Changes to a minibinder against UPF0310 protein SAMN05444679_12085

The target is the UPF0310 protein SAMN05444679_12085 from Pseudomonadota, or possibly one domain of it.

Target sequence: MNRRNWIAIASAEHARRGRDHAGLGFMQVGHGKLAPLRRLAPGDRVAYYAPATVLHGTDKLQSFVSIGVVQKGEPYEADMGGGFVAWRRDVGYVAAQEAPILPLIDHLDFVEDPKRWGYKLRFGLLEVSDHDIHLIAGAMNASIRALDL

Starting binder, 68 residues: SEEEKEILDEIFDIADELAPYSPELADEFEDIAYAFIYGEDSLEKIKEKLEKLKEKKMPVMKKYLGNY

Here is the predicted structure of the unmutated complex.
């Protein structure tokens, strides 16, 4: 069946931690919510967009920082300390270069209004077309074969 | 819809203004938006939650943001 494609949103610090995790990488979305993770299936592609370097940061990083494939398994809880539990899924991140979104804005299908291009990126998780994930992968120099595209 | 965009814009604007003063309260507002976005709550439910949170936290919001 057709695999789906997603943009996930987090600060670069948070997304890079999931990307650079020892062993298998992981993803969290929407403040560690379960519901959005249940929309994903193994084999789906995920690219992480980071508006800023840190949560609530003032810099305009505005870049894709990782891209990978959702791995087998169900969402699971992870203890973040202080009694806070966040839900995760494992992701097989591929070799890629971080890449700014601004050169892509006029070509991305999900952007309905270029003047408000960031609107949907506040949602934490966004399904995107095959065209969009190819464009993002290309900008990041990510292997098309590794993403099964 | 235009109404959905207006409500979500308000929530995210409030969260952005609060973040320098109370990241925790900013997250509380964002969670209201996520509940709608992720299909847990209706638009009408999040409108109700938004107004109740503003009322409950009015002293804190007034302290940080002025009349809100």
């Amino acid at each position: 069946m057709n695999r789906r494609n997603w943009i996930a949103i987090a600060s670069a610090e948070h997304a890079r931690r999931g990307r650079d995790h020892a062993g298998l990488g992981f993803m969290q979305v929407g403040h560690g919510k379960l519901a959005p993770l249940r929309r994903l299936a193994p084999g789906d592609r995920v690219a992480y967009y980071a508006p800023a370097t840190v949560l609530h940061g003032t810099d305009k990083l505005q870049s894709f920082v990782s891209i990978g494939v959702v791995q087998k398994g169900e969402p699971y809880e992870a203890d973040m300390g202080g009694g806070f539990v966040a839900w995760r899924r494992d992701v097989g991140y591929v070799a890629a270069q971080e890449a700014p979104i601004l050169p892509l804005i006029d070509h991305l299908d999900f952007v309905e209004d270029p003047k408000r291009w960031g609107y949907k990126l506040r949602f934490g998780l966004l399904e995107v077309s095959d065209h969009d994930i190819h464009l993002i992968a290309g900008a990041m120099n990510a292997s098309i074969r590794a993403l099964d595209l | 819809s235009e109404e959905e965009k207006e409500i979500l814009d308000e929530i995210f604007d409030i969260a952005d203004e609060l973040a320098p003063y109370s990241p925790e309260l900013a997250d509380e507002f964002e969670d209201i938006a996520y509940a709608f976005i992720y299909g847990e709550d209706s638009l009408e439910k999040i409108k109700e939650k938004l107004e109740k949170l503003k009322e409950k936290k009015m002293p804190v919001m007034k302290k940080y943001l002025g009349n809100y």

All structures and changes in binding described here are computed predictions, not measurements.

The first mutant carries K5Y in helix 1 of the binder, where Lys5 rests against the target's Tyr119. It is predicted to bind worse and is dropped. The mutant has no reliable modelled position on the target, so the contacts cannot say why the ring fares poorly here.

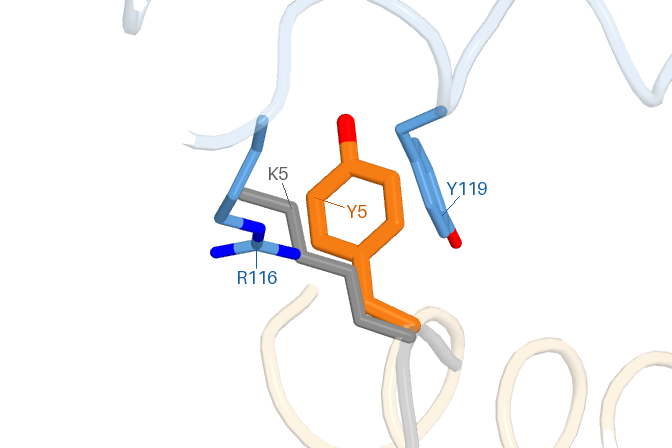
K5Y near the target's Arg116 and Tyr119, with the old side chain in gray, the new one in orange and target residues in blue. In every panel, a dashed line is a polar contact in that particular model; the description keeps to bonds found in a majority of the models.

F12Q, further along helix 1, replaces a phenylalanine that lies against the target's Arg122. This mutant is predicted to perform far worse than the working design, which is still the starting binder. Its placement is uncertain. An aromatic face can pair with both the carbon chain and the flat charged end of an arginine, and glutamine is probably a poor substitute.

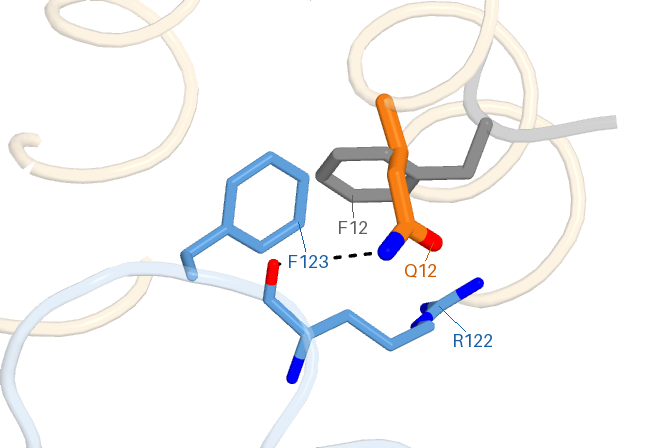
F12Q beside the target's Arg122 and Phe123.

Y38I is in helix 2. The binder's Tyr38 touches the target's Gly30, Lys33 and Pro36 and makes a hydrogen bond to the backbone of Phe123. The change yields a binder expected to grip far less firmly. No dependable complex emerges, but isoleucine is shorter, has no ring and cannot form a side-chain hydrogen bond, so it likely leaves this site poorly filled.

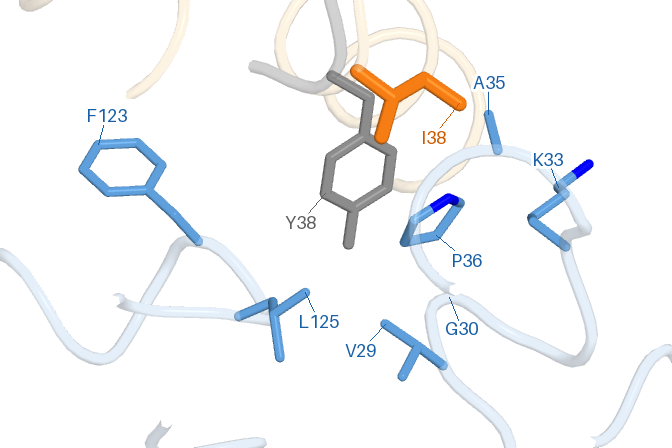
Y38I among target residues including Gly30, Lys33, Pro36 and Phe123.

P23F changes a helix 2 proline that only grazes the target's His56. Incorporating it reduces predicted affinity. The binding arrangement becomes doubtful, and so slight an original contact offers little explanation.

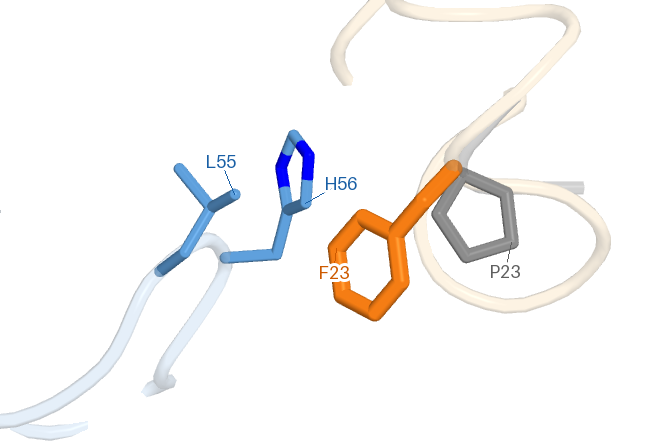
P23F, laid onto the earlier design's pose, near the target's Leu55 and His56.

D9M removes a helix 1 aspartate that forms a salt bridge with the target's Arg116. Predicted engagement of the target improves, and this mutant becomes the working design. Met9 settles against the target's Tyr119, and the binder's Tyr34 picks up a contact with the target's Lys33. A flexible, nonpolar side chain against the ring seems to be worth more than the salt bridge, perhaps because water competes for charged groups at a protein's surface.

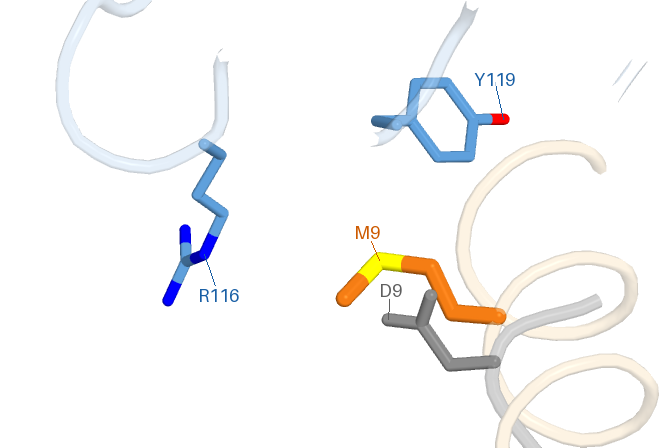
D9M with the target's Arg116 and Tyr119.

The next mutant adds Y38W. In the working design, Tyr38 touches the target's Gly30 and Pro36 and keeps its hydrogen bond to the Phe123 backbone. The prediction shows no real gain or loss, so tyrosine stays. Trp38 preserves these interactions and also reaches the target's Lys33, while the binder's Tyr34 loses touch with that lysine. Tryptophan likely serves because it, too, combines a flat ring with a hydrogen-bond donor.

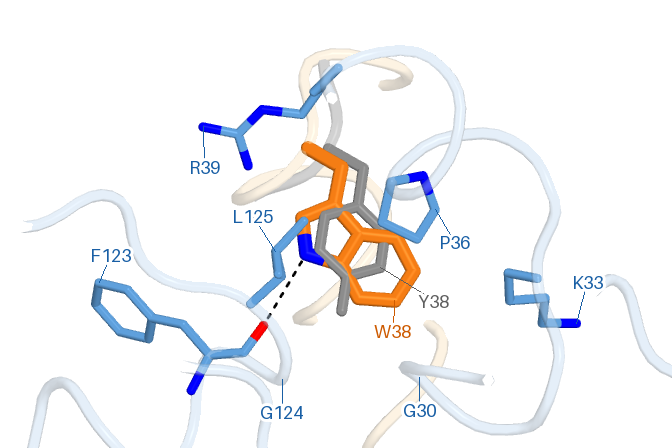
Y38W with the target's Gly30, Lys33, Pro36 and Phe123 among the surrounding residues.

K5Y is now made with Met9 in place, and Lys5 again starts out against the target's Tyr119. The mutant is predicted to perform better than the working design and takes its place. Tyr5 lies against both Arg116 and Tyr119. Elsewhere on the binder, Glu2 gains a salt bridge to Arg116 and Leu8 reaches Tyr119, while Glu40 loses contact with the target's Ala35.

Only position 9 separates this mutant from the earlier K5Y, so the value of the tyrosine depends on its neighbor one helical turn away. Met9 may complete a nonpolar patch around Tyr119, whereas Asp9 may hold Arg116 in a position that does not suit the ring.

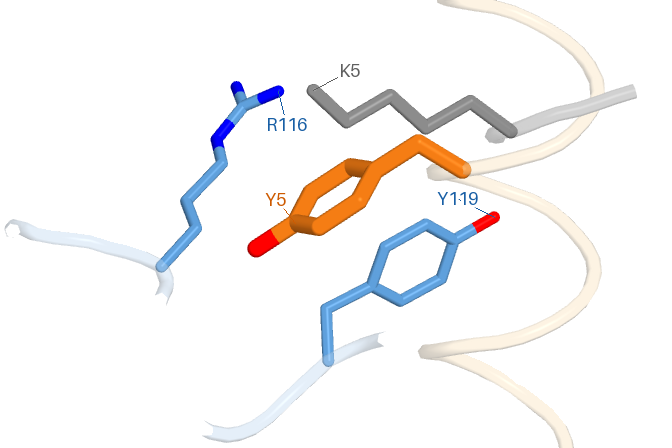
K5Y in the Met9 background, next to the target's Arg116 and Tyr119.

Y38W is repeated on the design carrying Tyr5 and Met9, where Tyr38 still meets the target's Gly30, Pro36 and Phe123 backbone. The resulting binder is expected to grip about as firmly, and the change is not kept. Trp38 again retains those interactions and adds Lys33, which suggests that the larger ring fits but that its extra reach buys little.

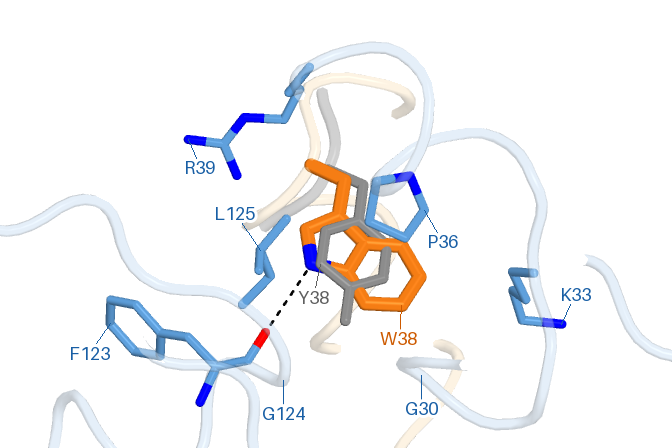
Y38W in the Tyr5 and Met9 background, near the target's Gly30, Lys33, Pro36 and Phe123.

D41E lengthens an acidic side chain in the loop after helix 2, where Asp41 has no consistent contact with the target. It lowers predicted affinity and is discarded. Glu41 makes no lasting contact either, so the interface does not account for the loss.

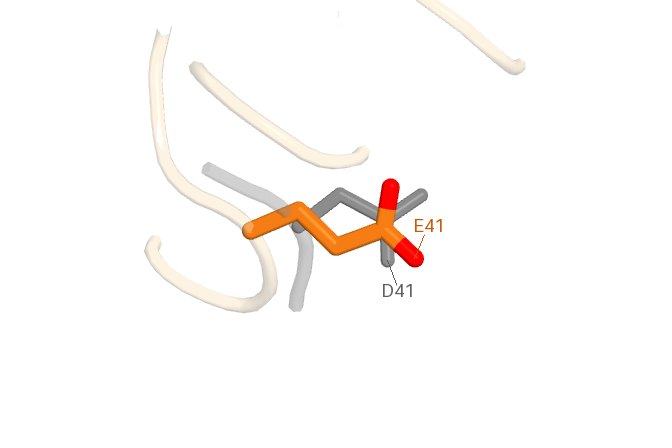
D41E, with no target residue near enough to be drawn.

Y38R puts a long, positive side chain in place of the ring that touches the target's Gly30 and Pro36 and bonds to the Phe123 backbone. Predicted engagement is greatly reduced. The mutant cannot be placed on the target with any certainty. Arginine can donate hydrogen bonds, but it probably cannot reproduce the fit of an aromatic ring, and its charge may be unwelcome near the target's Lys33.

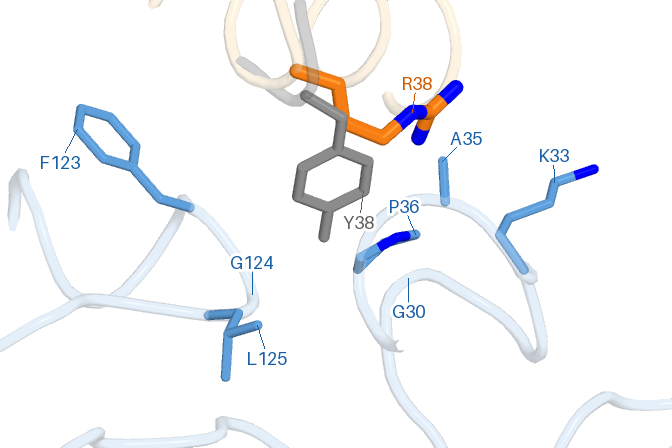
Y38R among target residues including Gly30, Lys33, Pro36 and Phe123.

Y34I alters the tyrosine one turn earlier in helix 2, which lies over the target's Gly30 and His31. This mutant is predicted to bind far worse and is dropped. Its modelled position is unreliable. Glycine leaves the target's backbone exposed, and a flat ring can plausibly cover that surface and the adjoining histidine in a way that short, branched isoleucine cannot.

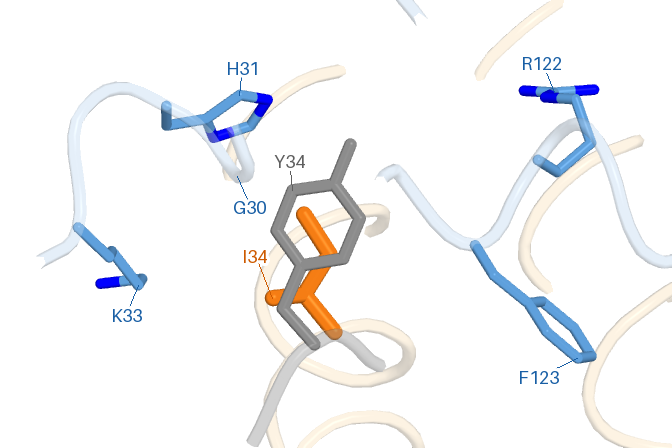
Y34I near the target's Gly30, His31, Lys33, Arg122 and Phe123.

F36Y adds a hydroxyl to the binder's Phe36, a helix 2 residue with no stable contact to the target. The mutant is predicted to outperform the working design and is carried forward with Tyr5 and Met9. Tyr36 also stays clear of the target, so the contacts do not explain the gain. An effect within the binder itself is possible.

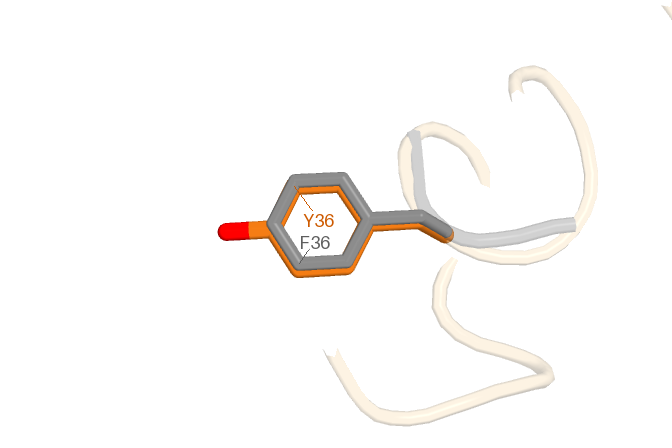
F36Y, with no target residue within drawing range.

Y5R replaces the tyrosine that lies against the target's Arg116 and Tyr119. It yields a binder expected to grip less firmly, so Tyr5 remains. Arg5 still touches Tyr119 but brings its positive charge close to Arg116, and the salt bridge from the binder's Glu2 to Arg116 disappears. Repulsion is a likely cause, and relief from it may be part of why tyrosine also does better than lysine once Met9 is present.

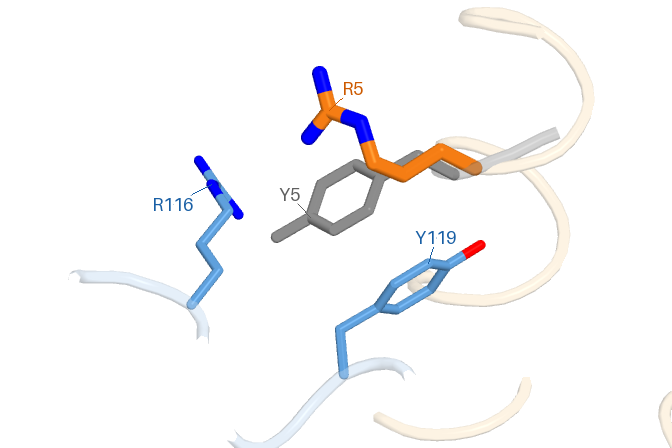
Y5R beside the target's Arg116 and Tyr119.

Y38Q puts a neutral, polar side chain where Tyr38 meets the target's Gly30, Pro36 and Phe123 backbone. Incorporating it sharply reduces predicted affinity. Gln38 keeps only the Pro36 contact, and the binder's Asp31 no longer nestles against the target's Lys33. Glutamine has a donor group yet does not make the backbone hydrogen bond, which suggests that a rigid ring is needed both to fill the site and to put the donor in place.

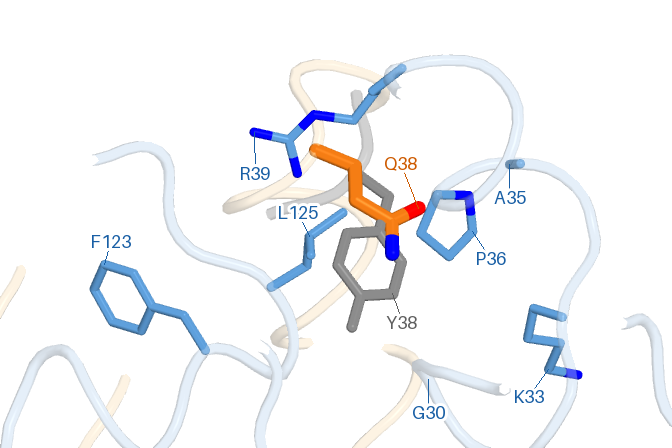
Y38Q with the target's Gly30, Lys33, Pro36 and Phe123 among the residues drawn.

F12R sets an arginine where the binder's Phe12 lies against the target's Arg122. Predicted engagement falls far below that of the working design. There is no trustworthy complex to inspect. Like charges may repel, but neutral glutamine also fares very badly here, so loss of the aromatic ring is the likelier shared cause.

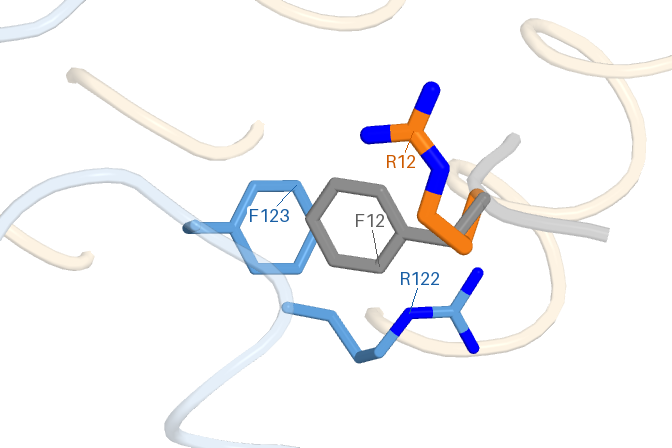
F12R next to the target's Arg122 and Phe123.

Y38K substitutes lysine for the tyrosine held by the target's Gly30, Pro36 and Phe123 backbone. The mutant is predicted to bind far worse and is dropped. How it would sit on the target is unclear. Its charge may clash with the target's Lys33, though the equally poor showing of isoleucine and glutamine points more to the missing ring.

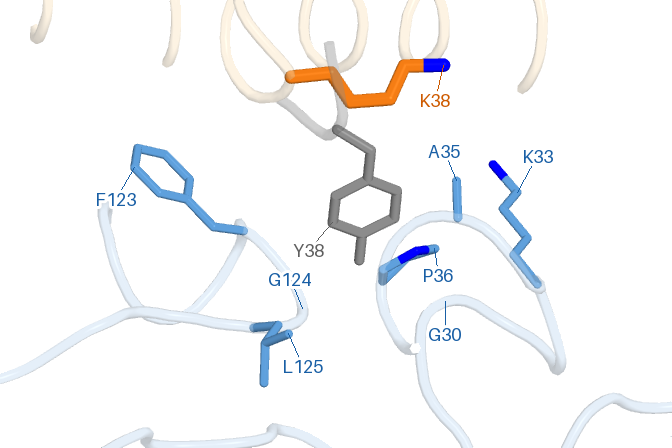
Y38K among target residues including Gly30, Lys33, Pro36 and Phe123.

The best design overall carries K5Y, D9M and F36Y. It is predicted to bind far better than the starting binder, and its modelled interface is well defined.

Final binder: SEEEYEILMEIFDIADELAPYSPELADEFEDIAYAYIYGEDSLEKIKEKLEKLKEKKMPVMKKYLGNY

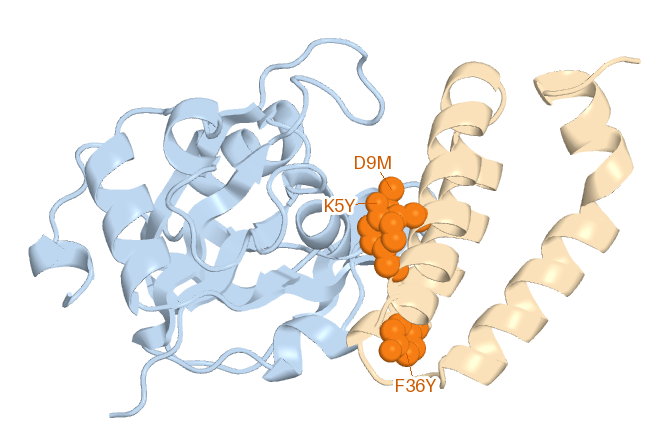
The whole final complex, with the target in pale blue, the binder in pale orange and the side chains that differ from the start as orange spheres.

Against this target, the predictions favor aromatic side chains at binder positions 12, 34 and 38. Phe12 covers the target's Arg122, and Tyr34 covers Gly30 and His31. Position 38 needs a ring that can also hydrogen-bond to the Phe123 backbone, with tyrosine and tryptophan about equal. Around the target's Tyr119 and Arg116, they favor nonpolar Met9 together with Tyr5, a tyrosine that helps with Met9 but not with Asp9. The binder's Leu8 and Ile37 add nonpolar contact with Phe123.

Acidic binder residues meet the target's positive charges: Glu2 pairs with Arg116, Asp16 and Glu30 with Arg122, and Asp31 with Lys33, while Glu30 and Asp31 also hydrogen-bond to His31. None of these positions is varied, so their individual worth is unknown. The predictions argue against nonaromatic replacements at 12, 34 or 38, a positive charge at 5 in the Met9 background, and phenylalanine at 23. Away from the interface they prefer tyrosine to phenylalanine at 36 and aspartate to glutamate at 41, for reasons the contacts do not reveal.